# Mutations in a nanobody designed against a ribonuclease P protein

The target was the ribonuclease P protein component from Candidatus Magasanikbacteria.

Target sequence: MLTDQYRLKKVRDFNMLMERGRWAGGALFTVKWLKLADPGIRLPKAIGAGPELKKFIEQLRFAFVVGLKVSKKAVERNRLKRQMREVVRLMIKDGRVKSGFYVMVVAKGEALGKEYGKIEKEIEGLLKRIGVAS

Starting nanobody sequence: QVQLVESGGGLVQAGGSLRLSCAASGFTSRFRSTHWYRQAPGKEREWVAAIDLSRGDTHYADSVKGRFTISRDNAKNTVYLQMNSLKPEDTAVYYCNVLELGYSLNADEYWGQGTQVTVSA

A model of the two together, with the target as the first chain:
Amino acid sequence: MLTDQYRLKKVRDFNMLMERGRWAGGALFTVKWLKLADPGIRLPKAIGAGPELKKFIEQLRFAFVVGLKVSKKAVERNRLKRQMREVVRLMIKDGRVKSGFYVMVVAKGEALGKEYGKIEKEIEGLLKRIGVAS
Amino acid sequence: QVQLVESGGGLVQAGGSLRLSCAASGFTSRFRSTHWYRQAPGKEREWVAAIDLSRGDTHYADSVKGRFTISRDNAKNTVYLQMNSLKPEDTAVYYCNVLELGYSLNADEYWGQGTQVTVSA
């Protein structure tokens, strides 16, 4: 299970990703992602400088989205979300994911019913392509 | 009601150019991105390019960088894919795909019907 420090939850942080993030797509998933050290990002004034700034830009947070058009059944959507989270959890545990990003991983309809290994390969490939993973 | 209509496909010789269009209507959120995907016979669907409709940021697959340019005309609700220096390997059905995001972490994904691009040797 992905721990709370790696979950994108705050409205402010989600809005930053929505407004300033970039897109990349693949056959099974699309990602929206934001590099927190990007000089074009306007930080909240409360963050300040020095240690607080460093702490902010070193964050790593994910959101996982499976829309109703992927499946009308909540059980199926939640199962897919758990598979998506597990891929990222293991990549983080293995030290393969860089800090300093907000990332939203959005499932496409083609992702439903795929084997875990294919989900893993697709998410890993996207994260490597955008420079979030090595 | 959301509608996506692709146009501009056709037959072209290698080295030629085509411009695809994706006309979009019926969307309610300004947080949208338009993607082009393609699918050749017997192959999996491949992501090609994307443009963020609010910021205008663009991203390309390595296989098309320098040859393809994605652009937008927000007044016409239309996204274009300019394809130059076309190769037989670019032969595929090209699909317009729109991802629409809401503030509550919901997402809707829409696909057009596709337009055929055929590049002859």

All structures and binding effects described here come from computation, not from measurement.

## Step 1: S33I + S54R

Combining S33I in CDR1 with S54R in CDR2 made predicted binding much weaker than that of the starting design, which remained the current lead. Binder S33 had rested against target W23, while S54 had no consistent partner. The variant could not be placed reliably on the target, so neither mutation could be singled out as the cause.

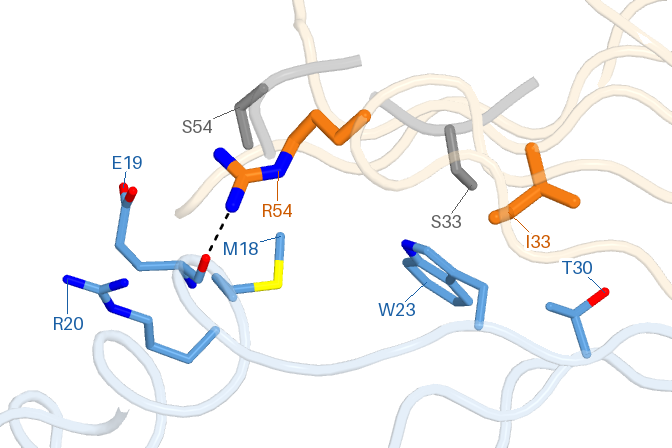
S33I + S54R near target M18, E19, R20, W23 and T30, with old side chains in gray, new ones in orange and target residues in blue. Dashes in these pictures mark polar contacts in a single prediction; the text goes by what most predictions agree on, which may be fewer bonds.

## Step 2: R55N + L99W

With R55N in CDR2 and L99W in CDR3, the modelled interface deteriorated sharply, and both were dropped. Binder R55 had touched the similarly charged target R20, and L99 had packed against target W23, T30 and V106. No dependable binding geometry emerged. Asparagine could have relieved some repulsion, but tryptophan may have been too large for the space that leucine filled.

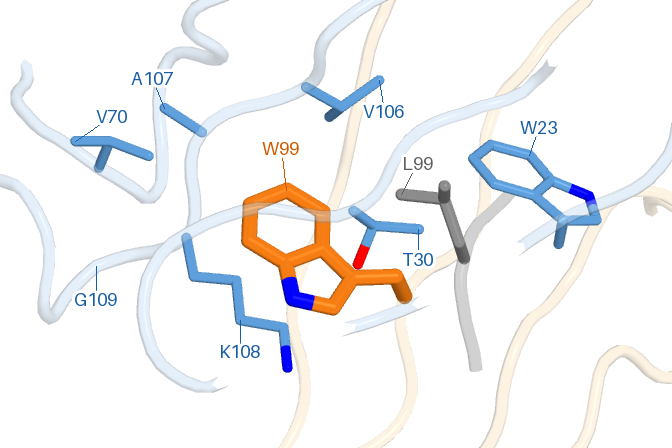
L99W shown with target W23, T30, V106 and K108.

## Step 3: S33F + A107K

S33F in CDR1 and A107K in CDR3 greatly weakened predicted binding and were discarded. Both replaced small binder residues: S33 lay against target W23, and A107 grazed target V65, G67 and V106. The variant's position on the target was uncertain. Crowding by the new ring and a charge beside the valines were both possible causes.

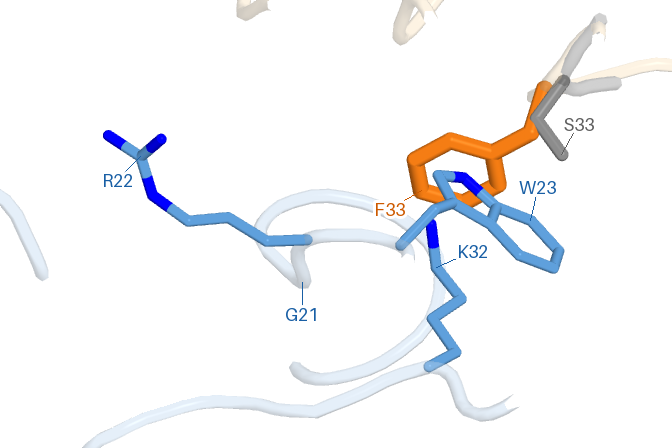
S33F laid onto the earlier design's pose, with target G21, R22, W23 and K32.

## Step 4: G102R + Y103F + E109L

Predicted binding was far weaker with G102R + Y103F + E109L in CDR3, leaving the current lead unchanged. Binder G102 had brushed target F14 and M18, Y103 had met target N15, and E109 had formed a salt bridge with target K108. Leucine cannot preserve that charge pair, but without a reliable complex its effect could not be separated from those of the other mutations.

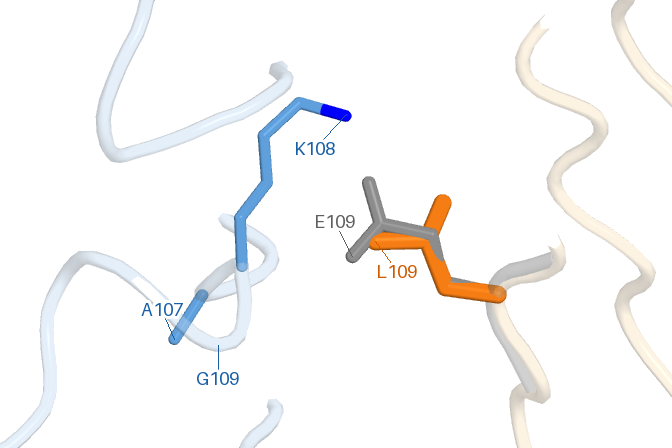
E109L superimposed on the earlier design's pose, with target A107, K108 and G109.

## Step 5: R32Y + S33I + T34M

The CDR1 mutations R32Y + S33I + T34M improved the modelled interface, and this variant became the current lead. Binder R32 had lacked a steady contact, whereas Y32 made a backbone hydrogen bond to target W23. I33 kept serine's contact with that tryptophan and also reached target A24 and T30, as a larger nonpolar side chain can. M34, like T34 before it, had no lasting contact.

Elsewhere, binder Y37 exchanged its hydrogen bond to target K108 for one to the target A27 backbone, and binder W47 shifted from target A24 to A27. The added packing plausibly helped, but S33I had also been part of step 1, so the outcome depended on its accompanying mutations.

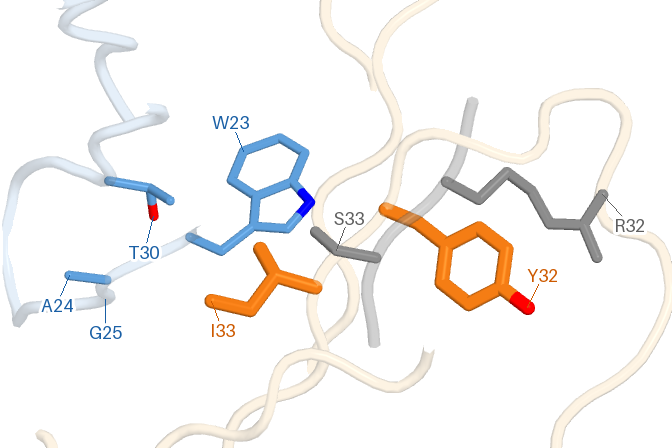
R32Y + S33I beside target W23, A24, G25 and T30.

## Step 6: L105P + E109S

L105P + E109S in CDR3 left predicted binding much weaker than in the current lead and was not kept. Binder L105 had packed against target F14, while E109 had made a salt bridge with target K108 and a hydrogen bond to the target G109 backbone. No trustworthy complex was obtained. Proline may have distorted the loop, and serine lacks both the reach and the charge of glutamate.

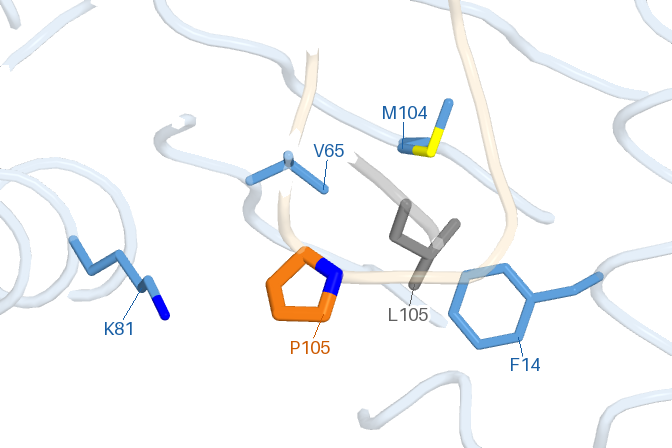
L105P with target F14, V65, K81 and M104.

## Step 7: I33L + E109Y

The modelled interface deteriorated severely after I33L in CDR1 and E109Y in CDR3, so the current lead stood. Binder I33 had fitted against target W23, A24 and T30, and E109 had engaged target K108 and G109. The variant had no well-defined placement. Tyrosine removed the charge facing the lysine, although leucine's different branching could also have spoiled the fit.

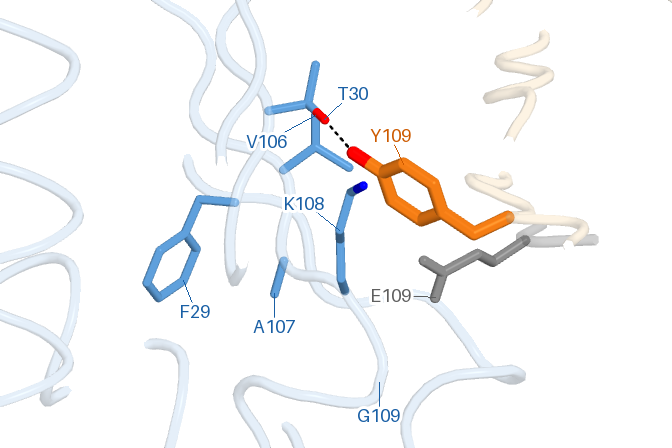
E109Y among target F29, T30, V106, K108 and G109.

## Step 8: L99D + A107T

The CDR3 pair L99D + A107T gave far weaker predicted binding and was set aside. Binder L99 had rested on target T30 and V106, and A107 had skimmed target V65, G67 and V106. The new complex was too uncertain to assign contacts. Burying aspartate against a largely nonpolar surface would probably be costly, and threonine may have added crowding.

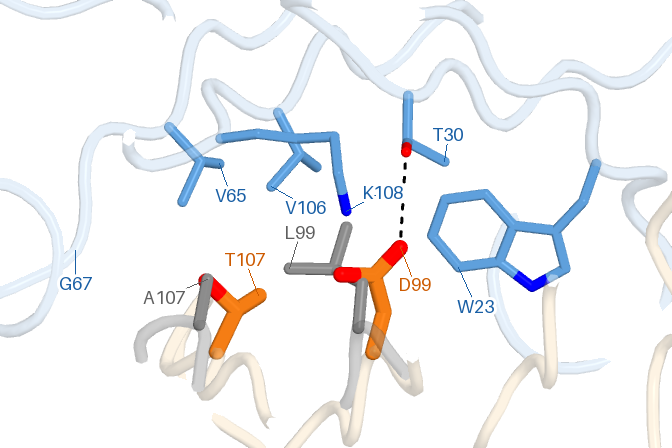
L99D + A107T with target W23, T30, V65, G67, V106 and K108.

## Step 9: F31N + G102D

Predicted binding became stronger with F31N in CDR1 and G102D in CDR3, and both were carried forward. Binder F31 had lain against target M18 and E19. N31 still touched target M18, and it added hydrogen bonds to that residue's backbone and to target K32. Binder D102 only grazed target M18, where glycine had made no steady contact.

Binder A50 also gained packing on target G25, while R30 lost its salt bridge with target E19. An amide can satisfy polar groups that a phenyl ring cannot, which made F31N a plausible contributor, but it was not tested alone.

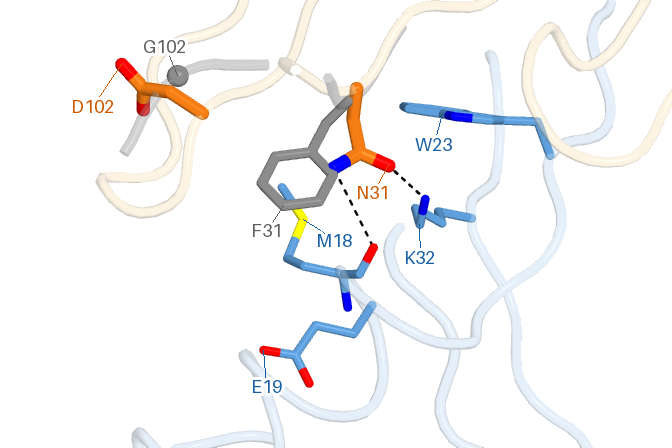
F31N + G102D near target M18, E19, W23 and K32.

## Step 10: H35D + E100Q

H35D in CDR1 together with E100Q in CDR3 improved the modelled interface, and the pair joined the current lead. Binder H35 had hydrogen-bonded to target K108, and D35 formed a salt bridge with it instead. Binder position 100 had no regular contact before or after.

The lysine's other partners changed too. Binder Y37 traded packing against it for a hydrogen bond, N97 lost its hydrogen bond, and E109 lost its salt bridge. Position 35 may have been the better place from which to pair this charge, though an indirect effect of E100Q could not be excluded.

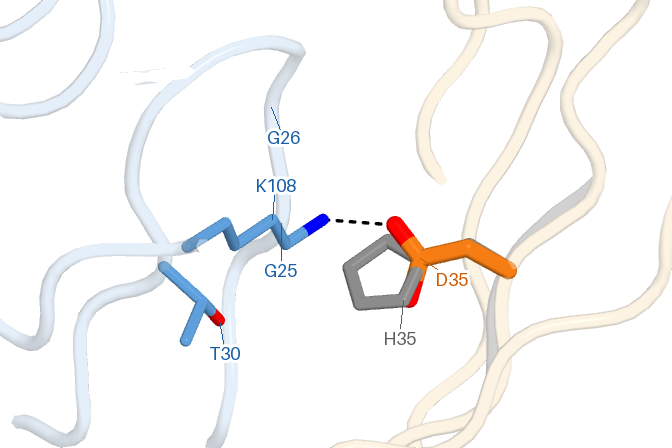
H35D with target G25, G26, T30 and K108.

## Step 11: D102I + A107H

D102I + A107H in CDR3 made predicted binding much weaker, and neither was retained. Binder I102 lost aspartate's light contact with target M18. H107, replacing a marginally engaged alanine, packed against target V106 and hydrogen-bonded to the target A107 backbone. Binder N31 and N106 also gained hydrogen bonds to the target backbone, but N31 lost packing on target M18, and Y103 on target N15 and M18. The new bonds apparently did not offset what was lost.

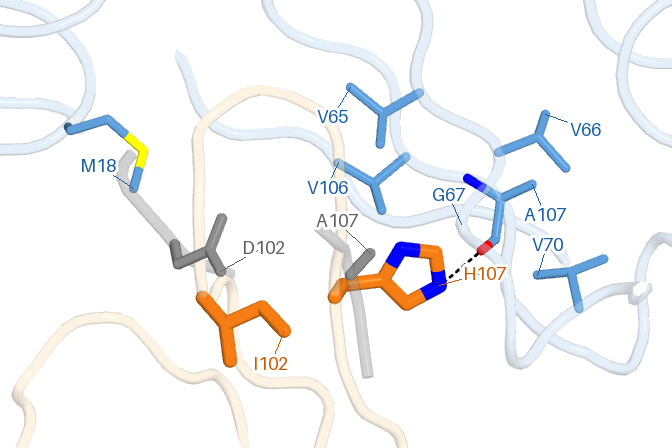
D102I + A107H alongside target M18, V65, G67, V106 and A107.

## Step 12: D52E + L101T

After D52E in CDR2 and L101T in CDR3, the modelled interface deteriorated greatly, and the current lead was kept. Binder E52 still touched target W23 but lacked aspartate's hydrogen bond to its backbone. L101 had spanned target M18, W23 and M104, whereas T101 met target W23 and V106. The backbone hydrogen bond from binder Y32 to target W23 also disappeared. The pattern suggested that length mattered as well as charge at position 52, and nonpolar reach at 101.

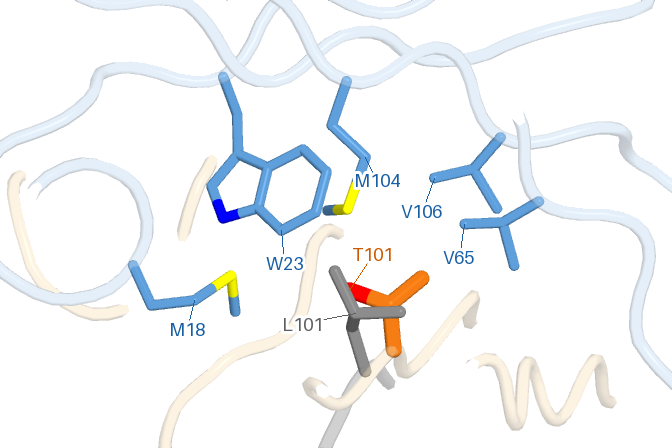
L101T with target M18, W23, V65, M104 and V106.

## Step 13: R30S + I33A + D35H

The CDR1 combination R30S + I33A + D35H sharply weakened predicted binding and was rejected. Binder position 30 had no steady partner in either form. A33 retained contact with target W23 but no longer reached target A24. H35 lay against target G25 instead of forming a salt bridge with target K108.

Binder Y37, N97 and E109 recovered the contacts with that lysine lost in step 10, without rescuing the design. This was consistent with useful roles for I33 and D35, though it did not separate them.

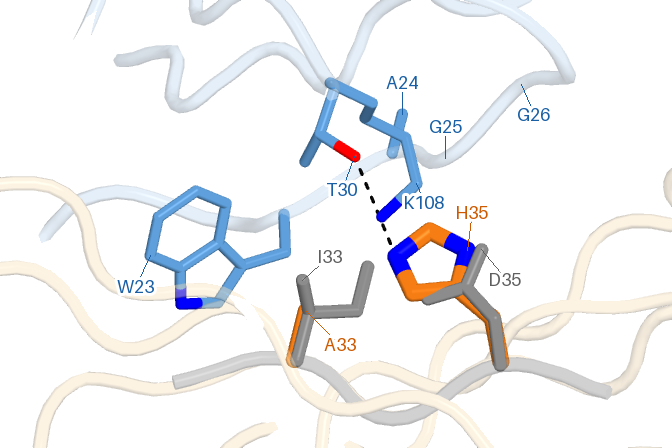
I33A + D35H beside target W23, A24, G25 and K108.

## Step 14: D35Q + D52W

Much weaker predicted binding followed D35Q in CDR1 and D52W in CDR2, so both aspartates stayed. Binder D35 had paired with target K108, and D52 had hydrogen-bonded to the target W23 backbone. The variant found no convincing orientation. Glutamine cannot make a salt bridge, and tryptophan was probably too bulky for a site occupied by a short polar residue.

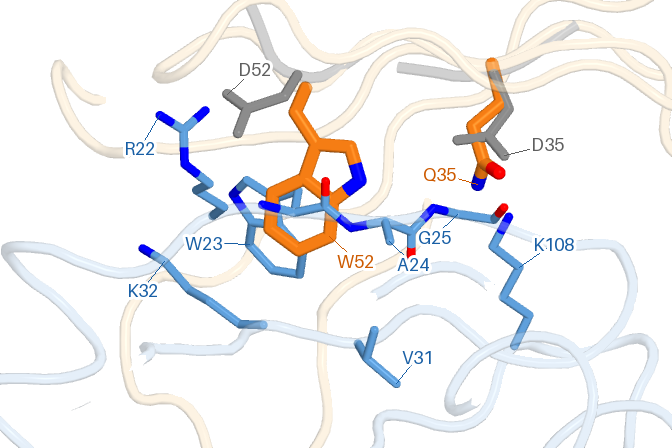
D35Q + D52W overlaid on the earlier design's pose, with target R22, W23, A24, G25 and K108.

## Step 15: D57Y + D108S

D57Y in CDR2 with D108S in CDR3 caused a large deterioration of the modelled interface and was dropped. The salt bridge from binder D57 to target R22 gave way to tyrosine packing, and S108 scarcely reached target K69, against which D108 had rested. Binder Y32 also lost its bond to target W23, and A50 its contact with target G25. Each mutation removed an acid beside a basic target residue, which probably reduced electrostatic attraction.

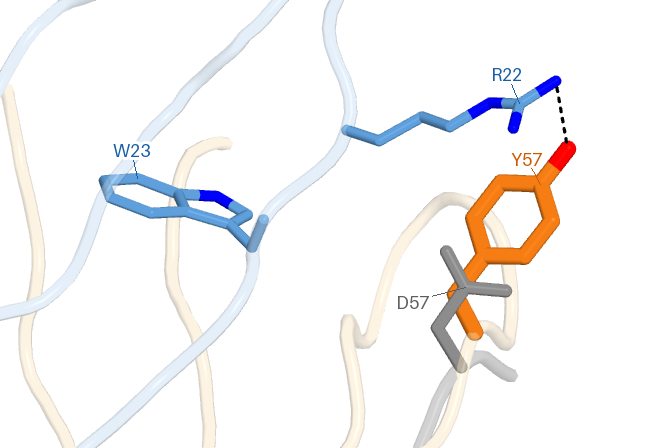
D57Y next to target R22 and W23.

## Step 16: D35T + D57S

Predicted binding was far weaker with D35T in CDR1 and D57S in CDR2, and the current lead did not change. The two binder aspartates had formed salt bridges with target K108 and R22, respectively. No reliable complex was found, suggesting that a neutral hydroxyl was a poor substitute for the charge at one or both sites.

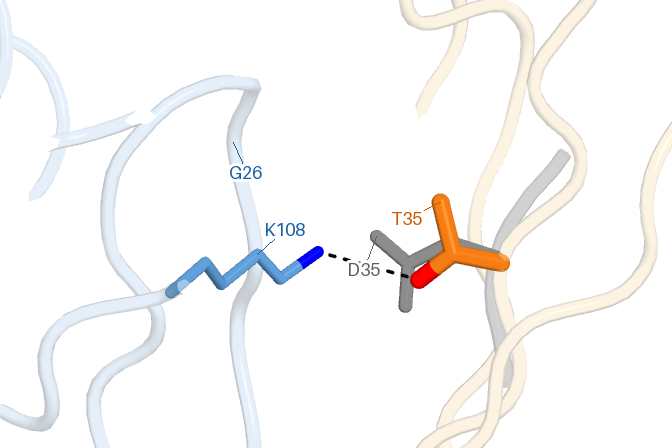
D35T with target G26 and K108.

## Step 17: L99N + L105Y

The modelled interface deteriorated substantially with L99N + L105Y in CDR3, and both leucines were kept. Binder L99 had covered target W23, T30 and V106, whereas N99 touched target T30 and K108. Y105 preserved leucine's contact with target F14 but lost target V65 and M104. Asparagine's polarity and tyrosine's larger, flat ring both appeared less suited to this hydrophobic surface.

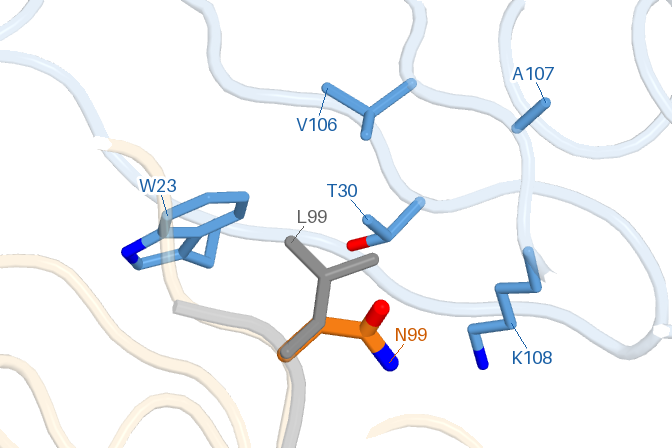
L99N among target W23, T30, V106, A107 and K108.

## Step 18: D52L + E109F

D52L in CDR2 and E109F in CDR3 greatly weakened predicted binding and were not adopted. Binder D52 and E109 had hydrogen-bonded to the backbones of target W23 and G109, respectively. The variant's placement was unresolved. Neither new side chain can form hydrogen bonds, so polar groups on the target may have been left without partners.

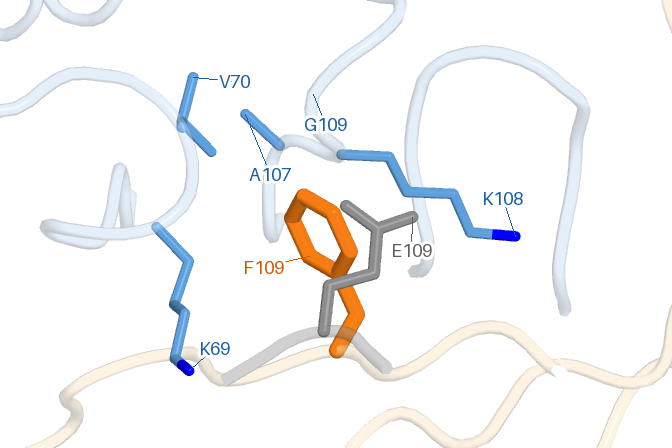
E109F near target K69, V70, A107, K108 and G109.

## The final design and what the predictions favor

The best design came from step 10 and carried R32Y + S33I + T34M, F31N + G102D and H35D + E100Q. Its predicted binding was much stronger than that of the starting nanobody, and its interface was modelled with confidence.

Final sequence: QVQLVESGGGLVQAGGSLRLSCAASGFTSRNYIMDWYRQAPGKEREWVAAIDLSRGDTHYADSVKGRFTISRDNAKNTVYLQMNSLKPEDTAVYYCNVLQLDYSLNADEYWGQGTQVTVSA

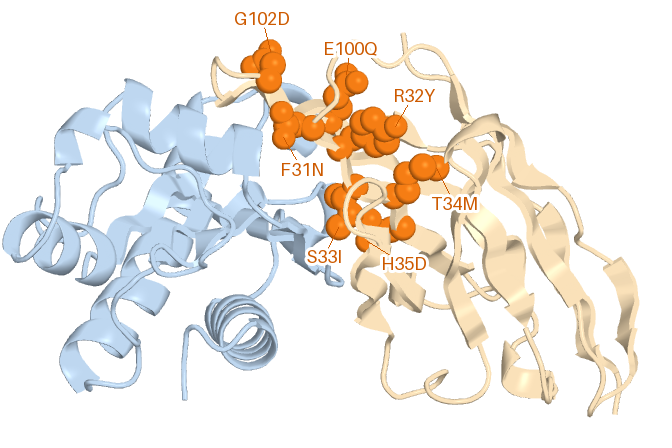
The whole final complex, with the target in pale blue, the binder in pale orange and side chains that differ from the start as orange spheres.

Because mutations always came in groups, preferences at single positions remained inferences. The predictions favored a core of medium-sized aliphatic side chains: binder I33 against target W23 and A24, and L99, L101 and L105 across target F14, M18, W23, T30, V65, M104 and V106. Binder W47 added aromatic packing on target G25 to A27, and Y103 on target N15 and M18.

Around this core, they favored hydrogen bonds from binder Y32 and D52 to target W23, N31 to target K32, Y37 to target A27 and K108, and E109 to target G109. They also favored acids facing the target's basic residues, with binder D35 at target K108, D57 at target R22 and D108 beside target K69.

The predictions disfavored combinations that neutralized these acids, lengthened D52, or replaced D52 or E109 with uncharged residues. The same held for exchanging the CDR3 leucines for polar, aromatic or proline residues, shrinking or reshaping I33, and enlarging binder A107. Overall, they favored closely fitted hydrophobic packing around target W23, bordered by backbone hydrogen bonds and well-placed negative charges.